The binder covers a surface of the target, a DUF2255 family protein from Actinomycetota, where strands, helices and loops meet. Aromatic and aliphatic side chains lie there among glutamates and arginines.

Target sequence: MSHSWTEAELTKIGGAEELQISSNRRDGTARPCVTIWVVRADNQLYVRSAYGTDNPWFVRATASGRGRIRAGGIERDVAFESAAPDAHSAIDSAYHTKYDRYGPQIVGSVTGRAAAPNTIRLVPLTQN

The starting design, a helical minibinder of 63 residues: MSEFEREVARYLDLMKNPKTKEEGLRIQNEFEAFLRKNGVSVFAVNLQGGKEVMDEFERRFLD

This is the structural model for those sequences.
């Protein structure tokens, strides 16, 4: 309910080539951004850690659970949540549709069974 | 080795030992601009064997 993306946000963020992601430090300040990919699937936004779960941005994001994104001209505070198990097929398809032009080796780093545990669902935070 | 591959190697070398966080962020910005200009994803760095360098850079300068 309070964690729903608007259609404009889904279009602009999900359509952006890249997304800048930042996780919050323990004192609530934001880290410098890391540039990654983003996809829209079933009115949700997802990101994935390429080449495993040990990328520092991913470790930090999962530990803090909160951060900020910038993509498509939009900046938004977000929670970092898991994807539903049944969402991964649609997420895989979205990555292929959006990024297959980069070749199967690169897209393979963010698709398939090995990528499922590397997935974060971006949830917009409700303002007061 | 292609000109692209040589330039990627140069950026990875610069990222190993930035003198300051500000220099590190500047190098990151320049590298990403170079990749975008060449139509290449940020993940191409990992294909060039850059994951260890990039991970250490993230730990030290993007903390």
């Amino acid at each position: 309910m309070s964690h729903s993306w608007t259609e404009a946000e889904l279009t602009k963020i999900g359509g952006a080539e890249e997304l800048q992601i930042s996780s919050n430090r323990r004192d609530g300040t934001a880290r410098p951004c890391v540039t990654i990919w983003v996809v829209r699937a079933d009115n949700q936004l997802y990101v994935r850690s390429a080449y495993g779960t040990d990328n520092p941005w991913f470790v930090r994001a999962t530990a803090s659970g909160r951060g900020r994104i910038r993509a498509g001209g939009i900046e938004r505070d977000v929670a970092f949540e898991s994807a539903a198990p049944d969402a991964h097929s649609a997420i895989d398809s979205a990555y292929h549709t959006k990024y297959d032009r980069y070749g199967p080796q690169i897209v393979g780093s963010v698709t398939g069974r090995a990528a499922a545990p590397n997935t974060i669902r971006l949830v917009p935070l409700t303002q007061n | 080795m292609s000109e692209f591959e040589r330039e990627v190697a140069r950026y990875l070398d610069l990222m190993k030992n930035p003198k300051t966080k500000e220099e590190g962020l500047r190098i990151q910005n320049e590298f990403e601009a170079f990749l975008r200009k060449n139509g290449v994803s940020v993940f191409a760095v990992n294909l060039q064997g850059g994951k260890e360098v990039m991970d250490e850079f993230e730990r030290r300068f993007l903390d």

All structures and binding effects described here are computed predictions, and none is measured. Mutations always refer to the binder, and each candidate is made from, and compared with, the incumbent, the best design so far.

What does F43Q do in the binder's third helix? It is expected to help, and this candidate becomes the incumbent. Phe43 lies against target Trp37, Ala50 and Val110, whereas Gln43 keeps Trp37 and adds a backbone hydrogen bond to target Glu18. Glutamine may suit this border between aromatic and charged surface, although contacts also shift elsewhere, with salt bridges to target Glu18 and Asp54 lost.

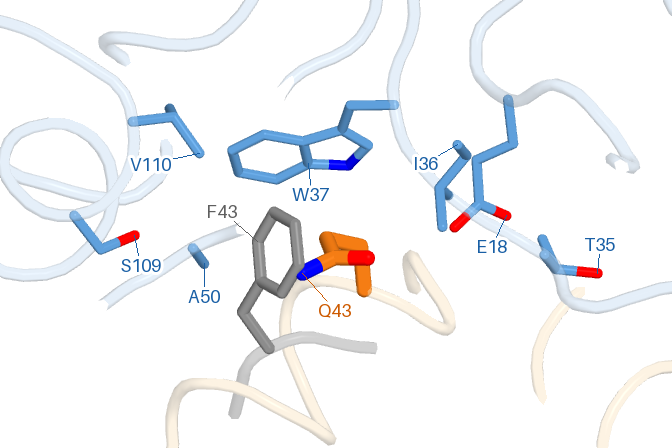
F43Q, with the old side chain in gray, the new one in orange and target residues including Glu18, Trp37, Ala50 and Val110 in blue. Throughout, dashed lines are the polar contacts of just the one model drawn; the description keeps to bonds found in a majority of the models.

How do Q43W and D63Y fare together? The predicted effect is strongly negative, and the binder has no reliable placement. Asp63, at the binder's tail, normally forms salt bridges with target Arg31 and Arg60, which neutral tyrosine cannot make. Lost charge, the bulk of tryptophan or both could be responsible.

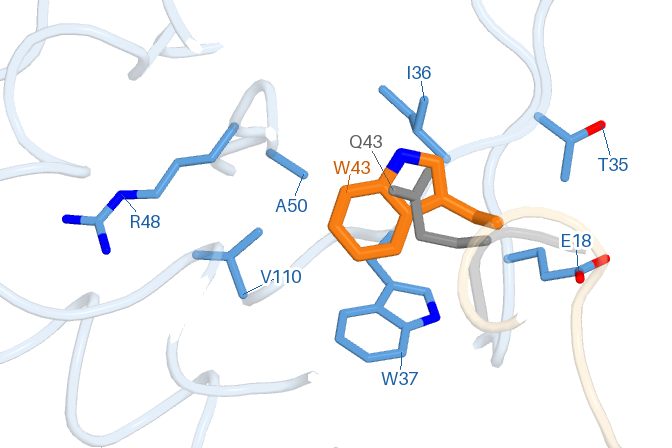
Q43W beside target Glu18, Trp37 and Arg48.

What about Q43V alone? The modelled interaction gets weaker. Val43 nestles against target Thr35, Ile36 and Trp37 but lacks the backbone hydrogen bond that Gln43 makes to target Glu18. As with phenylalanine, nonpolar contact here seems a poor trade for glutamine.

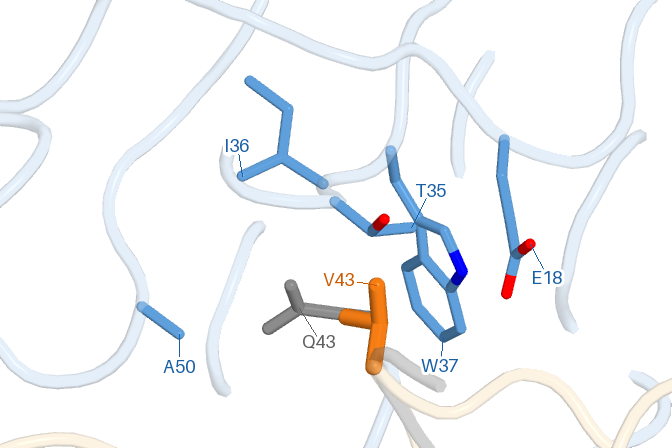
Q43V near target Glu18, Thr35, Ile36 and Trp37.

What follows from Q28M and E58D, in the second and fourth helices? The pair is expected to hurt. Met28 gives up glutamine's hydrogen bond to the backbone of target Cys33. Asp58 keeps target Pro56 and forms a salt bridge with Arg60, but this shorter side chain no longer reaches target Val34 or Trp57. Either loss could matter.

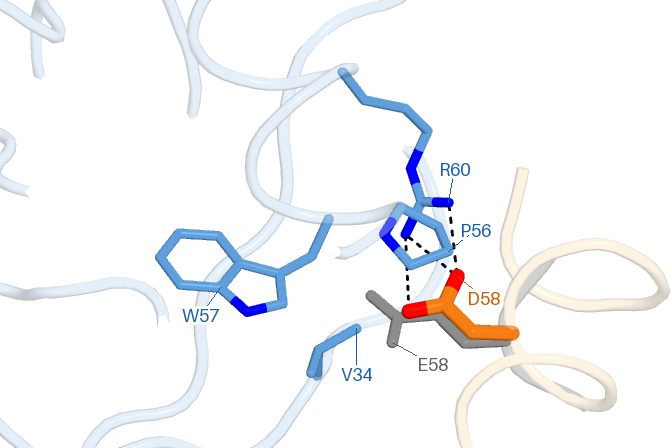
E58D among target Val34, Pro56, Trp57 and Arg60.

How does the tail respond to L62Y with D63Q? The modelled interaction gets much weaker, and no dependable binding arrangement emerges. In the incumbent, Leu62 rests on target Pro32 while Asp63 pairs with target arginines. The candidate enlarges one and neutralizes the other, so the two effects cannot be separated.

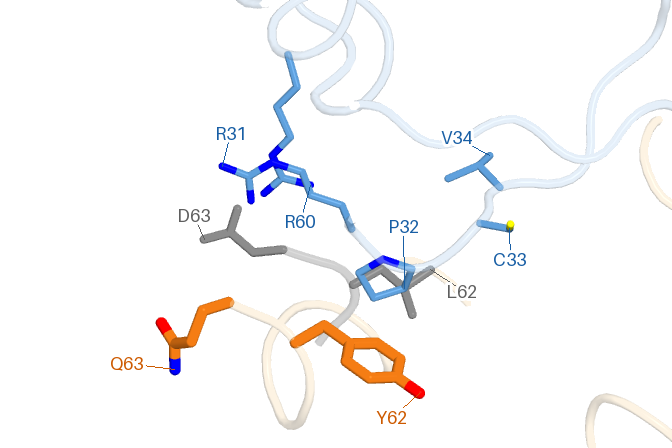
L62Y and D63Q beside target Arg31, Pro32 and Arg60.

What happens with D55P and L62R? The predicted effect is large and negative. Binder residue 55 shifts from target Pro56 to Tyr51, while Arg62 keeps target Pro32 and adds Val34 and a backbone hydrogen bond to Arg60. Hydrogen bonds to target Glu18, Cys33 and Asn55 disappear elsewhere. Proline, lacking a backbone amide hydrogen, may disturb the fourth helix, though arginine could share the blame.

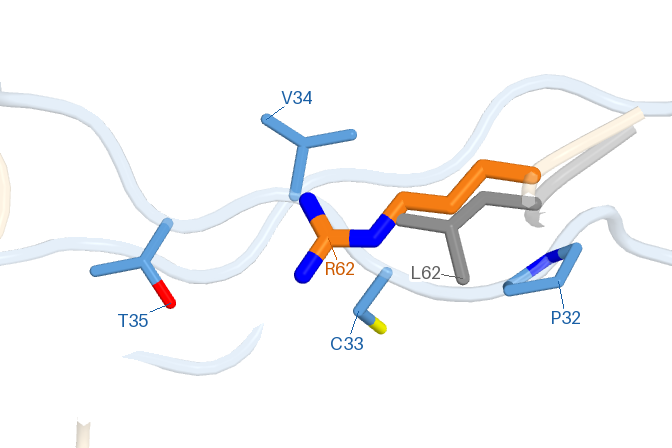
L62R alongside target Pro32, Cys33 and Val34.

Where does Q43R with E58D lead? It is expected to hurt badly, leaving the binder's position unresolved. Both mutations replace residues that hydrogen-bond to the target, Gln43 at Glu18 and Glu58 at Trp57 and Arg60, but there are no trustworthy new contacts to show which matters more.

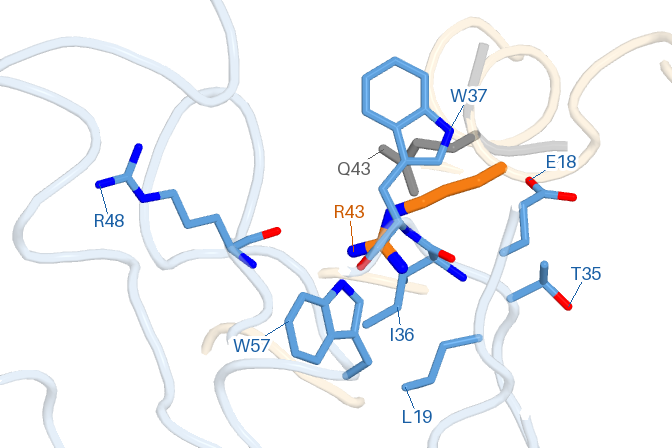
Q43R, laid onto the incumbent's pose, near target Glu18, Trp37 and Arg48.

And Q28M by itself? The predicted effect is negative. Methionine only grazes target Cys33, where glutamine hydrogen-bonds to the backbone, and binder Leu25 leaves target Pro32. This stretch of backbone appears to prefer a polar partner, and the earlier setback of Q28M with E58D need not come from the aspartate.

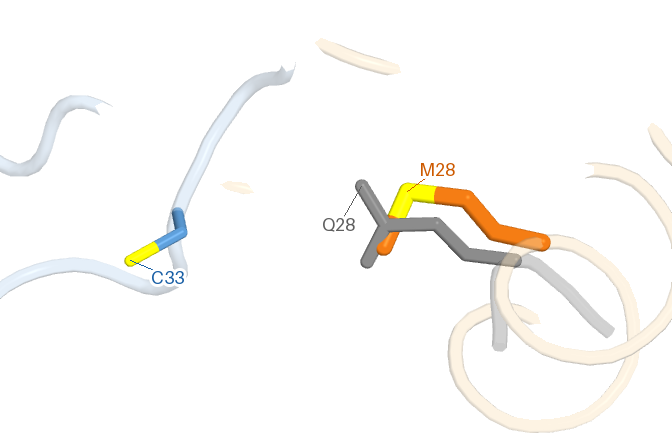
Q28M next to target Cys33.

What is the effect of E58H with L62P? The modelled interaction gets far weaker, and the binder cannot be placed with confidence. Glu58 normally touches target Val34 and Pro56 and hydrogen-bonds to Trp57 and Arg60, while Leu62 covers target Pro32. A histidine ring may fit that niche poorly, and proline may bend the tail away, but neither is tested alone.

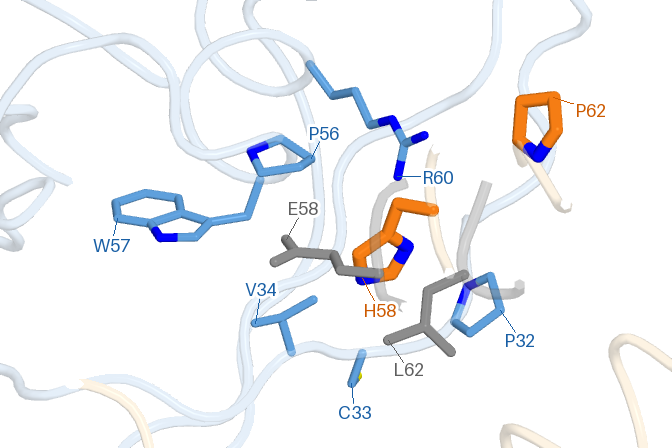
E58H and L62P, laid onto the incumbent's pose, near target Pro32, Val34, Pro56, Trp57 and Arg60.

What comes of pairing Q28R with Q43S? The modelled interaction is essentially unchanged, so the incumbent stays. Arg28 preserves the hydrogen bond to the backbone of target Cys33. The small Ser43 lets go of target Glu18 and Trp37 and merely brushes Ala50, Tyr51 and Ile106. The mutations may each be neutral, or they may cancel.

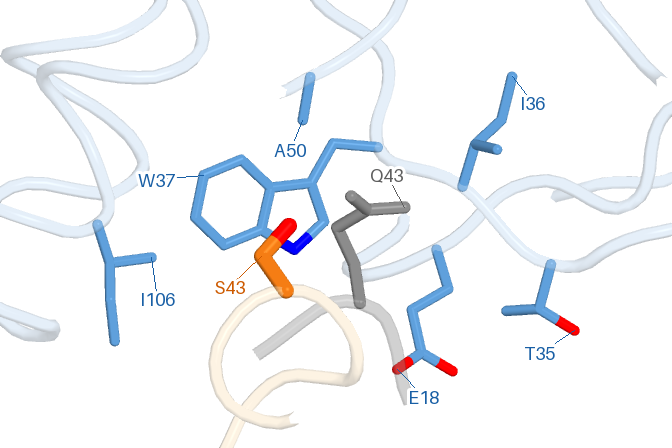
Q43S near target Glu18, Trp37, Ala50 and Ile106.

How do V42L and Q48M work out in the third helix? They are expected to hurt considerably. Leu42 keeps target Thr35 but loses valine's packing and backbone hydrogen bond with target Glu18. Met48 finds no lasting partner, whereas Gln48 lies on target Ile106. Binder Ser41 also loses its hydrogen bond to target Glu18, suggesting that this whole segment sits less well.

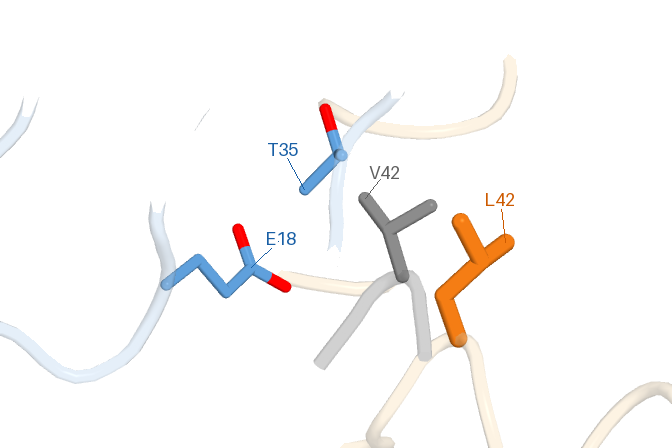
V42L beside target Glu18 and Thr35.

What if S41F accompanies Q43H? The predicted effect is sharply negative, with no credible bound structure. Ser41, in the loop before the third helix, hydrogen-bonds to target Glu18 and Trp37 and touches Tyr102. Phenylalanine has no hydroxyl and is much larger, so it may crowd this spot, although replacing Gln43, which also meets Glu18 and Trp37, could contribute.

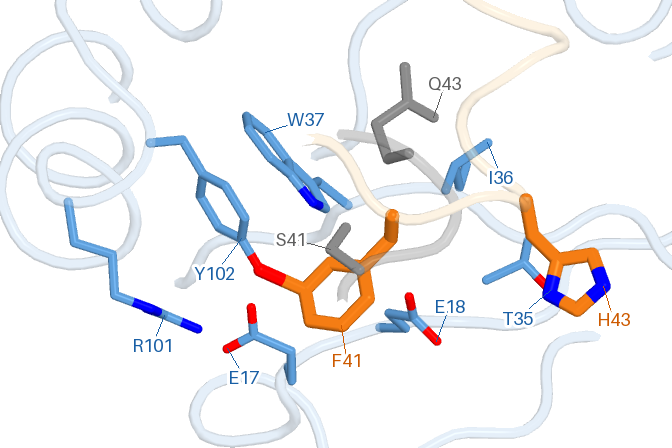
S41F and Q43H among target Glu18, Trp37, Arg101 and Tyr102.

What do two positive charges, V42K and Q48R, bring? The modelled interaction gets weaker. Lys42 retains target Thr35 and the backbone hydrogen bond to Glu18, but no longer packs against that glutamate and forms no salt bridge with it. Arg48 meets target Ile106 as glutamine does. The charges seem to earn nothing directly, while contacts with target Cys33 and Trp57 are lost elsewhere.

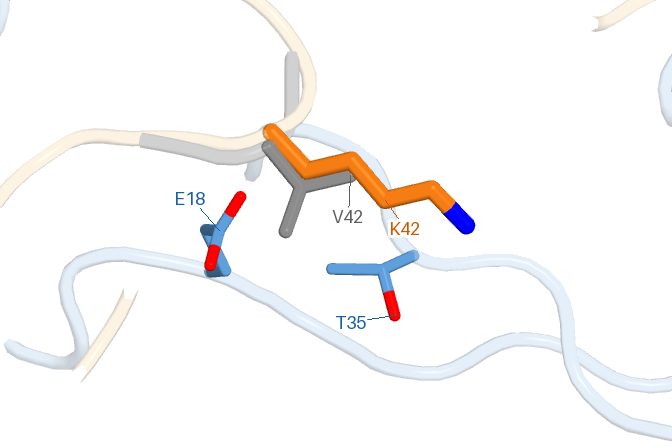
V42K beside target Glu18 and Thr35.

How does Q43S fare with E58Q? This candidate is expected to hurt. Gln58 keeps nearly all of glutamate's contacts, including the hydrogen bonds to target Trp57 and Arg60. Ser43 again withdraws from target Glu18 and Trp37, and binder Ser41 and Val42 lose their hydrogen bonds to Glu18. The contacts point toward serine, without isolating it.

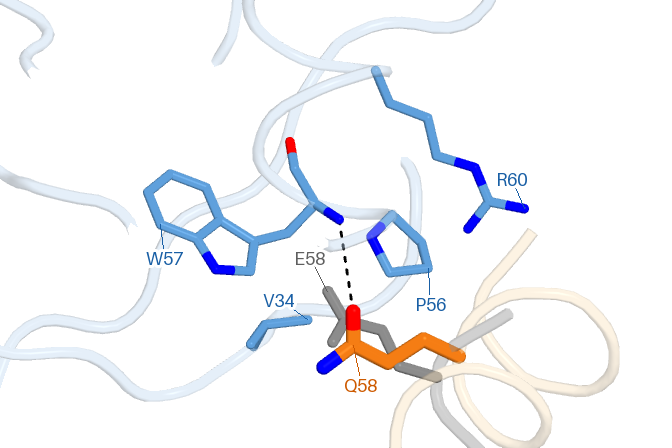
E58Q among target Val34, Pro56, Trp57 and Arg60.

What results from L47V and D63I? The predicted effect is strongly negative. Val47 keeps target Ile106 and gains Ser109, but misses Ala50 and Tyr51, which leucine reaches. Ile63 retains the backbone hydrogen bond to target Arg25 and forfeits the salt bridges with Arg31 and Arg60. Both the reduced packing and the missing charge are plausible causes.

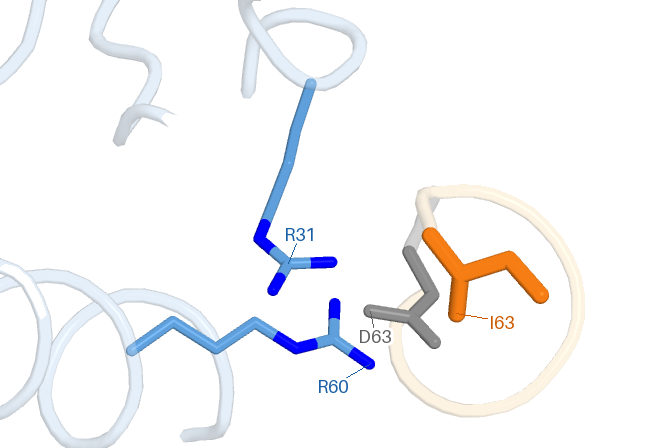
D63I beside target Arg31 and Arg60.

What about D55A with L62F? The modelled interaction gets much weaker. Ala55 touches target Pro56 as aspartate does, and Phe62 adds target Val34 and a backbone hydrogen bond to Arg31 to leucine's contact with Pro32. These local contacts do not explain the result, but hydrogen bonds to target Cys33, Asn55 and Trp57 vanish elsewhere, perhaps because the binder shifts.

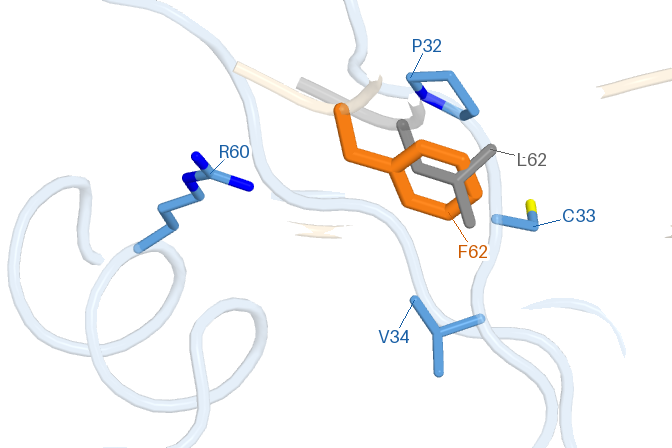
L62F near target Pro32, Val34 and Arg60.

Where do D55I and E58Q take the fourth helix? Their predicted effect is positive, and both join Gln43 in the new incumbent. Ile55 lies against target Asp54 as well as Pro56. Gln58 keeps the hydrogen bonds to target Trp57 and Arg60 and adds one to Asn55. Removing negative charge near target Asp54 while adding nonpolar surface may outweigh the hydrogen bonds that binder Gln28 and Gln43 lose, though the credit belongs to the pair.

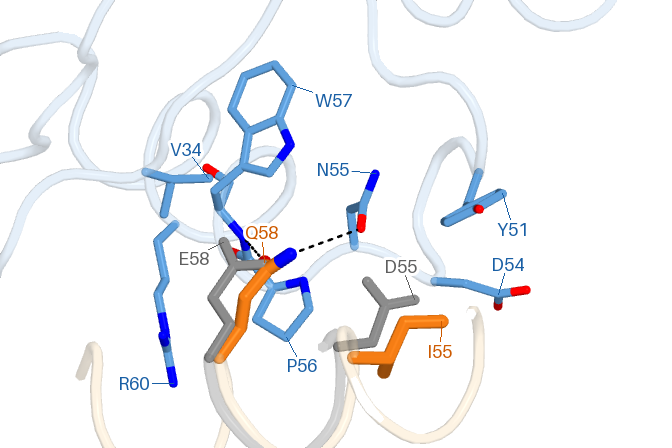
E58Q and D55I among target Asp54, Asn55, Pro56, Trp57 and Arg60.

What does Q28R do alongside N46G? The modelled interaction gets stronger, and this candidate becomes the incumbent. Arg28 restores the hydrogen bond to the backbone of target Cys33, which Gln28 by now only skims. Gly46 gives up most of asparagine's contact with target Tyr51, while binder Gln43 and Leu47 gain target Ala50, and Leu47 also gains Ser109. A longer donor and room for the third helix to settle could both contribute.

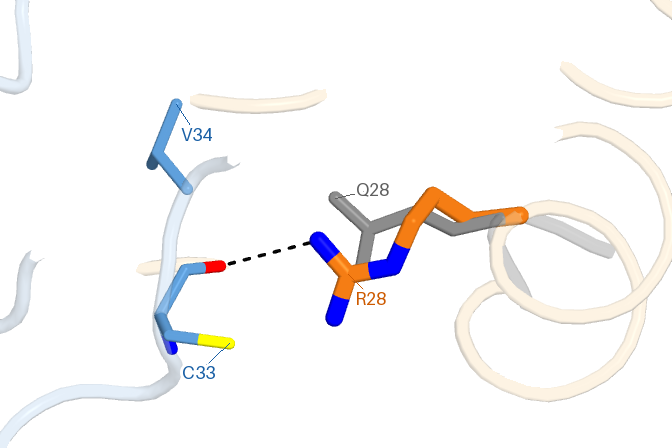
Q28R next to target Cys33 and Val34.

And L62F on its own? It is expected to hurt greatly. Phe62 keeps leucine's contacts with target Pro32 and Arg60 and adds Val34, but neighbouring binder Asp63 loses its salt bridge with target Arg31 and its packing against Arg60. The ring may displace the tail, and it could also account for the earlier result with D55A.

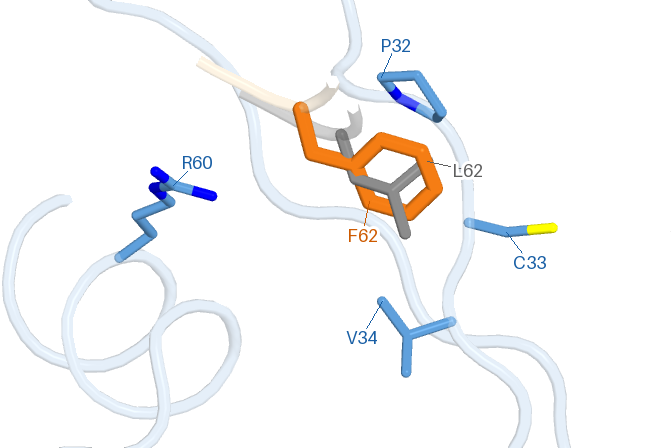
L62F alongside target Pro32, Cys33, Val34 and Arg60.

The best design overall carries Q28R, F43Q, N46G, D55I and E58Q. Its modelled interaction is far stronger than that of the starting design, and its interface is predicted with confidence.

Final sequence: MSEFEREVARYLDLMKNPKTKEEGLRIRNEFEAFLRKNGVSVQAVGLQGGKEVMIEFQRRFLD

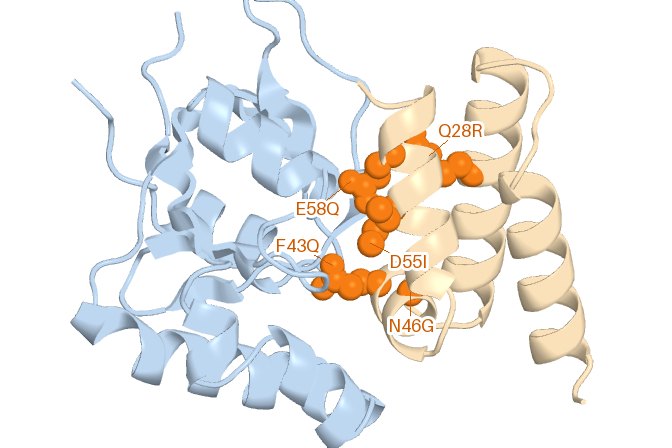
The final complex, with the target in pale blue, the binder in pale orange and side chains that differ from the start as orange spheres.

What, then, does this target want from a binder? Around target Glu18, Thr35, Trp37 and Tyr102, the predictions favor a small hydrogen-bonding Ser41, a compact Val42 and glutamine at 43 over phenylalanine or valine. Nearby they favor a leucine at 47 that spans target Ala50, Tyr51, Ile106 and Ser109, with glycine accepted at 46. Binder position 28 does best with a long hydrogen-bond donor for the backbone of target Cys33. In the fourth helix, nonpolar Ile55 together with neutral, polar Gln58 suits the target's Asn55, Pro56 and Trp57.

At the tail, the predictions favor Leu62 against target Pro32 and an acidic Asp63 for target Arg31 and Arg60. They argue directly against phenylalanine at 62 and methionine at 28. Less certainly, because these mutations come only in pairs, they also disfavor removing the charge at 63, shortening residue 47 or 58, adding bulk at 41 to 43, and placing proline at 55 or 62.